The target is a phage protein.

Target sequence: MRVYIAGPMSGIPGFNRSEFHSAATLLSGDGHVVLNPAILPDGLEQREYMDICCAMIRCADGVYMLDGWENSAGARAENALAEKLGMVVMYQGDQFS

Starting binder sequence: DEALEEFERLVLSGDAEELAKRFGPRDFREAVARFMRKKGFPPGTMRWFLKPAKRAAKKGMSDREWARFLRQMVRAMLKELRRLEAKQ

All structures and binding effects described here are model predictions, and none is an experimental finding.

The first variant, R83W, reduced predicted binding relative to the starting design, which served as the initial baseline. In the binder's fifth helix, R83 had formed a salt bridge with target D61, although it also lay near the like charge of target R2. Tryptophan made no stable contact. The lost attraction probably mattered more than any relief from repulsion, and arginine was kept.

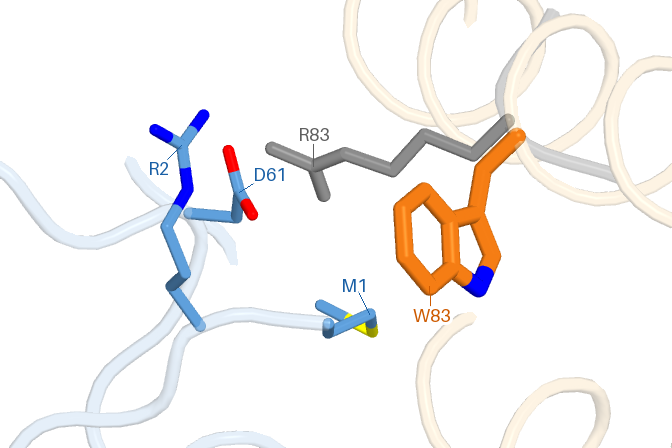
R83W near target M1, R2 and D61, with the old side chain in gray, the new one in orange and target residues in blue. Dashes in these pictures mark polar contacts in a single prediction; the text goes by what most predictions agree on, which may be fewer bonds.

With G44D, predicted affinity decreased sharply. Binder G44, in the fourth helix, had made a backbone hydrogen bond to target H32, whereas the aspartate variant could not be placed reliably on the target. A side chain here may crowd the close approach of the backbone, and a negative one may also be repelled by target D30. Glycine stayed.

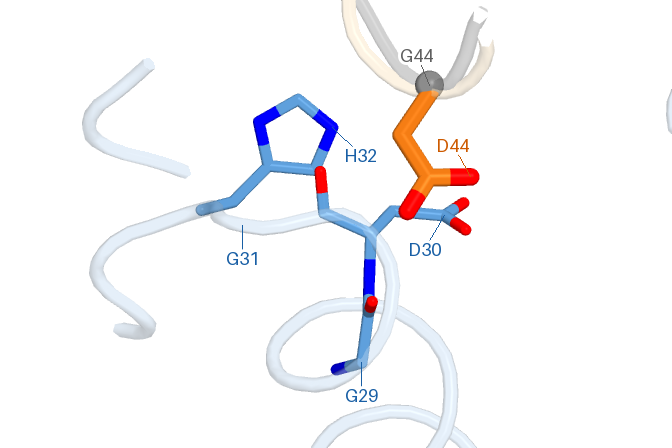
G44D laid onto the earlier design's pose, beside target G29, D30, G31 and H32.

R68Y reduced predicted binding. The binder's arginine, in the fifth helix, had only grazed target E83. Tyrosine formed a hydrogen bond to that residue's backbone, and binder W48 gained contact with target L27, yet the variant was dropped. A positive charge near the glutamate may have been worth more than these additions.

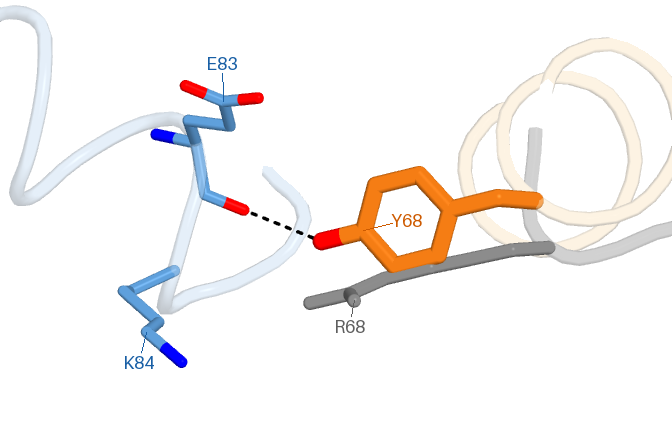
R68Y next to target E83 and K84.

Predicted affinity also decreased with R75M, which was set aside. From the binder's fifth helix, R75 had donated a hydrogen bond to the backbone of target L85. Methionine cannot do this and found no lasting contact, while binder K51 lost its hydrogen bond to the backbone of target S97. Whether either loss caused the decrease was unclear.

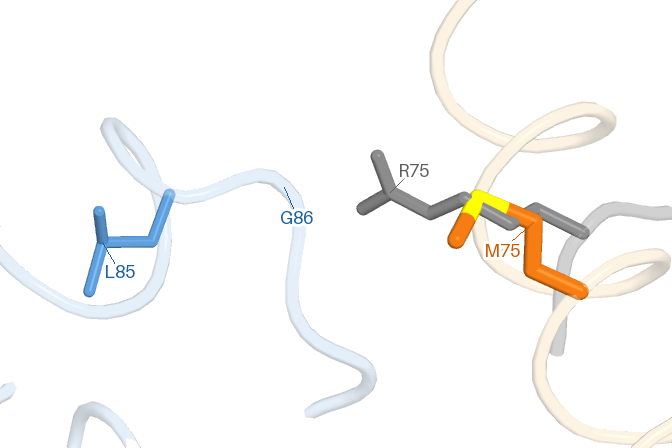
R75M beside target L85 and G86.

The replacement R55I lowered predicted affinity. Binder R55, in the fourth helix, had lain against target Y91 and formed a salt bridge with target D94. Isoleucine retained only packing against D94, and new contacts from binder K51 to target D94 and F96 did not compensate. The baseline kept arginine, whose length and charge seem to let it serve an aromatic and an acidic neighbor at once.

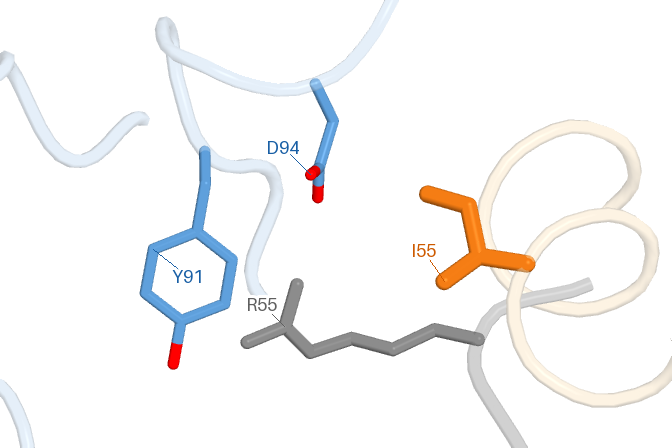
R55I with target Y91 and D94.

F49W caused a large decrease in predicted affinity and was discarded. F49, in the binder's fourth helix, had no persistent contact with the target, yet tryptophan left the model without a dependable binding arrangement. The contacts did not explain this. The larger ring may have disturbed the binder's own packing next to the interface.

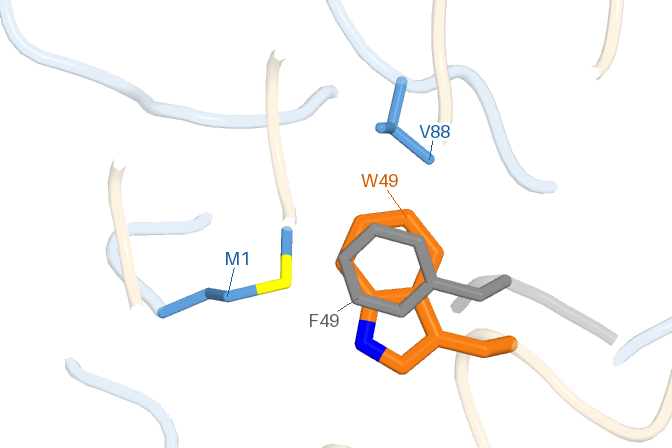
F49W near target M1 and V88.

For W48S, predicted binding was greatly reduced. From the fourth helix, binder W48 had packed against target M1, V3, G62, V63, Y64, V88 and M90 and made a hydrogen bond to target H32. With serine, no reliable complex emerged. A small polar side chain presumably left this largely hydrophobic pocket empty, and tryptophan was retained.

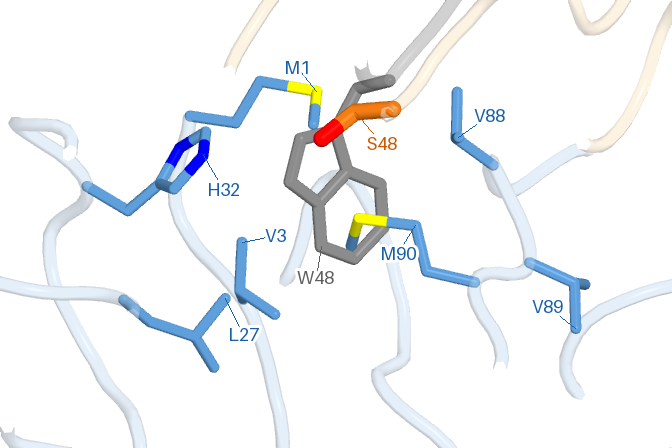
W48S among target M1, V3, L27, H32, V88, V89 and M90.

T45L left predicted binding essentially unchanged. Threonine, in the binder's fourth helix, had made only glancing contact with target H32, while leucine rested against target M1. The added hydrophobic contact brought no clear benefit, so the baseline kept threonine.

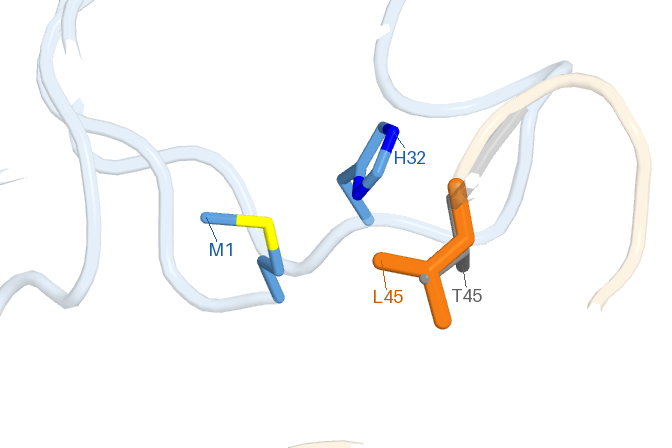
T45L alongside target M1 and H32.

Predicted binding was reduced by R55H, which was not adopted. Histidine only brushed target D94, giving up both the salt bridge and the packing on target Y91. Like isoleucine, it is shorter than arginine and usually uncharged, so both results suggested a need for reach and positive charge at binder position 55.

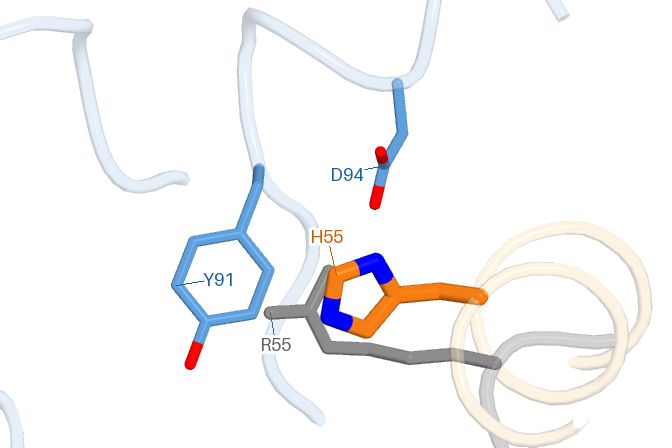
R55H with target Y91 and D94.

W48V greatly decreased predicted affinity. In place of the binder tryptophan's extensive pocket contacts, valine gave no trustworthy placement on the target. Hydrophobic character alone was apparently insufficient: like serine, valine was probably too small to fill the site. The starting design remained the baseline.

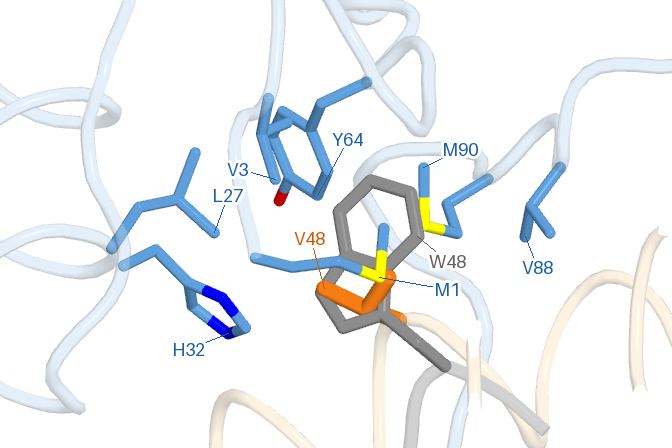
W48V among target M1, V3, L27, H32, Y64, V88 and M90.

Q72A increased predicted affinity and became the new baseline. Both glutamine and alanine packed against target G86 from the binder's fifth helix. With alanine, binder M73 gained contact with target V88, while binder W48 exchanged V88 for target L27. A methyl group may let the helix settle against this target loop without having to accommodate a polar amide, and alanine also favors helical structure.

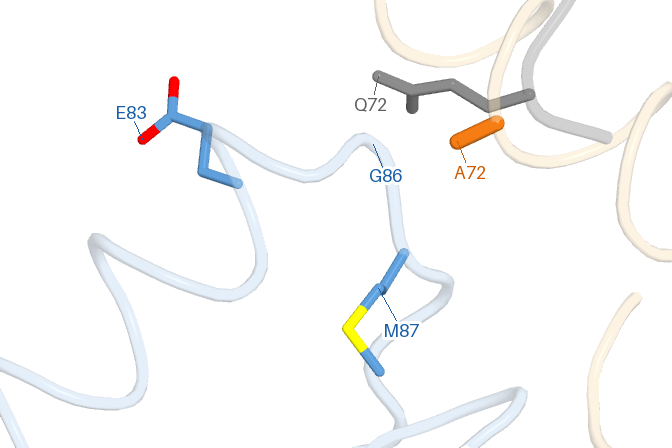
Q72A facing target E83, G86 and M87.

On this baseline, K79Y strongly reduced predicted binding and was rejected. Binder K79, in the fifth helix, had packed against target D61 and formed a salt bridge with it, despite the nearby positive charge of target R2. Tyrosine lay against target M1 and R2 instead. Hydrogen bonds appeared from binder K51, E80 and R83 to the target backbone, but the hydrogen bond from binder G44 to target H32, the packing of binder R55 on target D94 and the salt bridge from binder R68 to target E83 disappeared. Trading the charge for a bulky ring seems to have unsettled the wider interface.

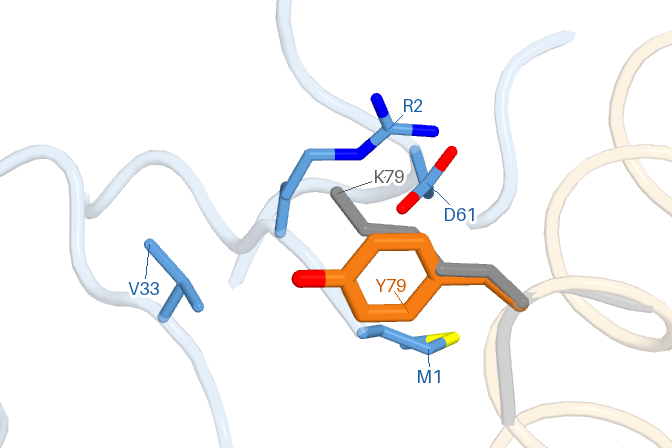
K79Y, with the old binder laid onto the new pose, near target M1, R2, V33 and D61.

With W48F, predicted binding was improved, and the replacement joined Q72A in the baseline. Phenylalanine kept the contacts with target M1, V3, G62, V63 and M90, gave up L27 and Y64, and picked up V88. It packed against target H32 where tryptophan had made a hydrogen bond. Binder F49 also reached target M1, and binder P52 reached target M90. The smaller ring probably still filled the pocket, unlike serine or valine, while letting its neighbors come closer. The tryptophan's hydrogen bond was evidently dispensable.

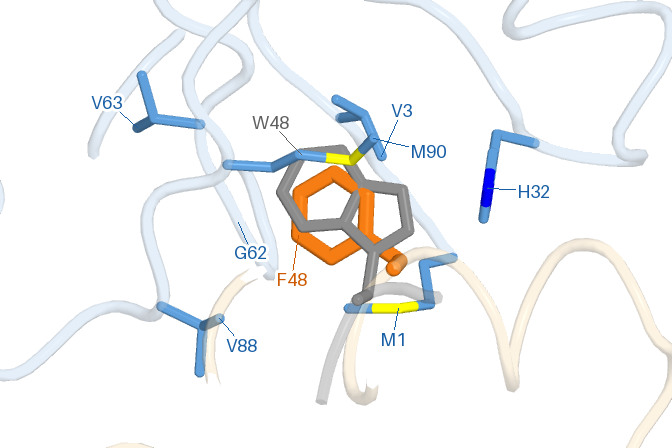
W48F among target M1, V3, H32, G62, V63, V88 and M90.

Predicted affinity increased with K51V, which was also carried forward. In the baseline, this lysine in the binder's fourth helix had packed against target M90 and Q95. Valine packed against M90 and D94, while binder R68 lost its packing on target E83. A compact nonpolar group may suit the methionine surface better than a long, flexible, charged one that had no salt bridge there.

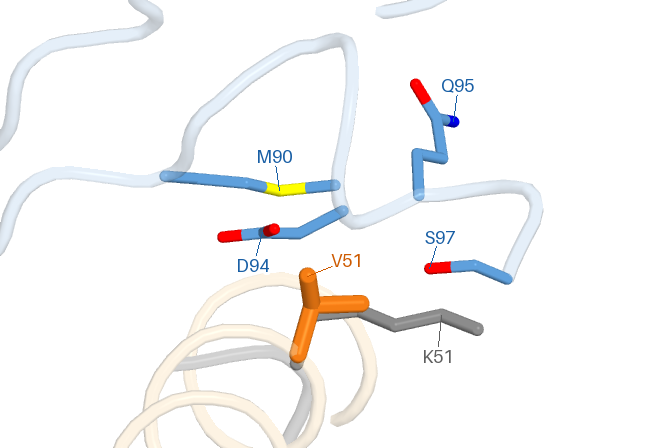
K51V beside target M90, D94, Q95 and S97.

R75I made no appreciable difference to predicted binding, and arginine stayed. Isoleucine lost the hydrogen bond to the backbone of target L85 and made no lasting contact of its own. Methionine had lost the same bond and fared worse, though on an earlier baseline. The bond was therefore probably not essential, and the contacts left the difference between these variants unresolved.

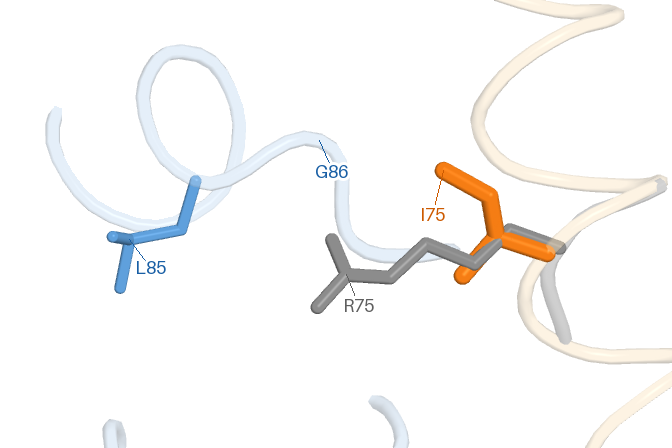
R75I beside target L85 and G86.

F48L led to a steep decrease in predicted affinity. Leucine kept target H32 and M90 and touched L27 and Y64, but lost M1, V3, G62, V63 and V88, and the binder shifted on the target. Binder T45 moved from target M1 to H32, and binder E80 gained a hydrogen bond to the M1 backbone. However, the hydrogen bond from binder G44 to target H32 and the salt bridge from binder R47 to target D30 were lost. Phenylalanine was kept. Together with serine and valine, this result suggested that the pocket needs a broad aromatic ring to hold the binder in place.

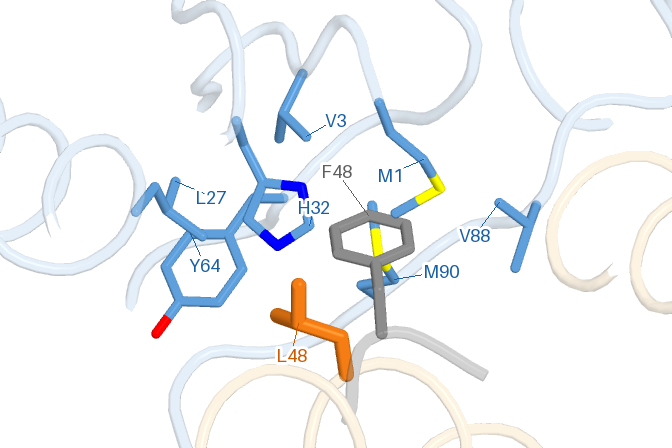
F48L among target M1, V3, L27, H32, Y64, V88 and M90.

Predicted binding was about the same with K79R, so lysine remained. Arginine preserved the salt bridge with target D61, though not the packing against it. Set beside the tyrosine result, this pointed to positive charge as the useful property at binder position 79.

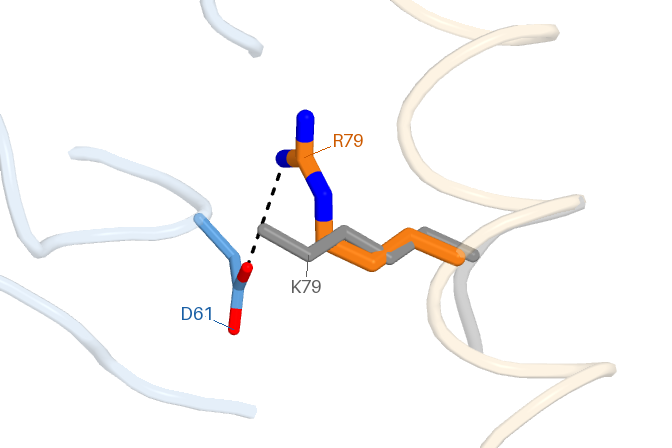
K79R with target D61.

E80Q likewise left predicted affinity largely unaltered and was not taken forward. E80, in the binder's fifth helix, had packed against target M1 while lying near the like charge of target D61. Glutamine kept the packing and formed a hydrogen bond to D61. This looked favorable chemically, but the repulsion may already have been softened by binder K79 and R83.

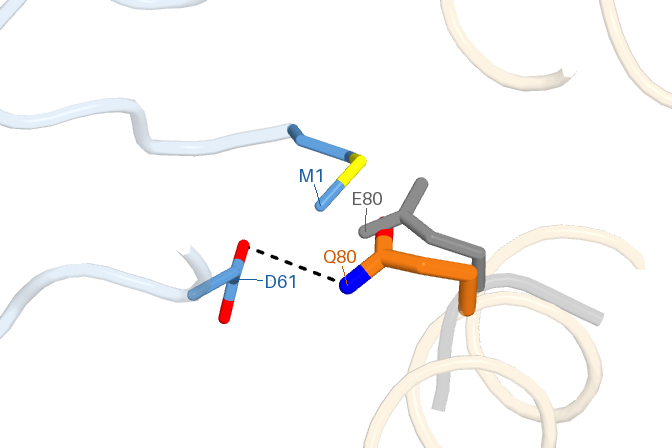
E80Q near target M1 and D61.

P52V reduced predicted binding and was not kept. The proline, in the binder's fourth helix, had packed against target V88 and M90, whereas valine retained only M90. Binder F49 and A76 gained contact with V88, but binder F48 lost target V63, and binder K79 and E80 lost their packing on target D61 and M1, respectively. Proline often disrupts helices, yet here its ring and backbone geometry may have helped seat the surrounding residues.

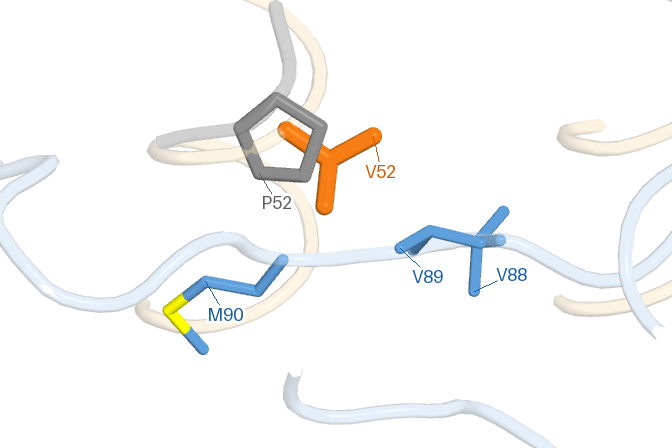
P52V against target V88, V89 and M90.

The best design overall carried W48F+K51V+Q72A. Its predicted affinity was greatly increased over that of the starting design, and its interface was modelled with confidence.

Final binder sequence: DEALEEFERLVLSGDAEELAKRFGPRDFREAVARFMRKKGFPPGTMRFFLVPAKRAAKKGMSDREWARFLRAMVRAMLKELRRLEAKQ

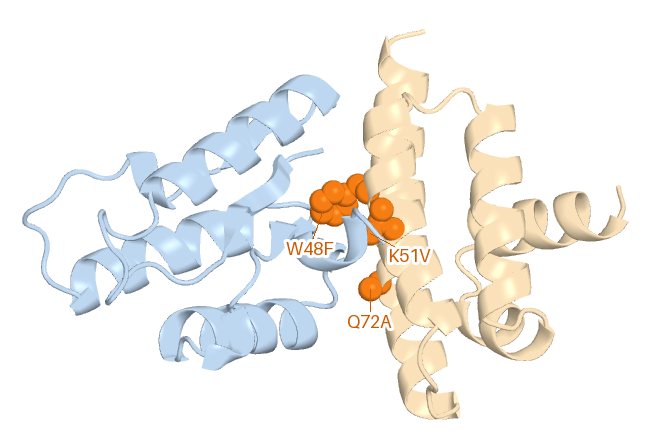
The final complex, with the target in pale blue, the binder in pale orange and the side chains changed by W48F+K51V+Q72A as orange spheres.

For this target, the predictions favored an aromatic anchor at binder position 48, in the pocket formed by target M1, V3, H32, G62, V63, V88 and M90. Phenylalanine did best, tryptophan was workable, and leucine, valine and serine were strongly disfavored. Around the anchor, they favored compact nonpolar residues on the binder: V51 on target M90, P52 on target V88 and M90, and A72 against target G86. Binder G44, with its backbone bonded to target H32, and binder F49 were best left as they were, since aspartate at 44 and tryptophan at 49 each did badly.

Beyond this core, the predictions favored positive binder side chains facing the target's acidic residues: R55 at D94, R68 at E83, and R83 with either lysine or arginine at 79 at D61. Binder R47 also paired with target D30, although it was never varied. Binder positions 45 and 80 tolerated the replacements tried, and position 75 tolerated isoleucine on a later baseline, after methionine had done worse on the first. The changes to avoid, by these predictions, were removing the aromatic anchor, enlarging positions 44 and 49, and trading the positive partners of the target's acids for uncharged side chains, even when those made new contacts.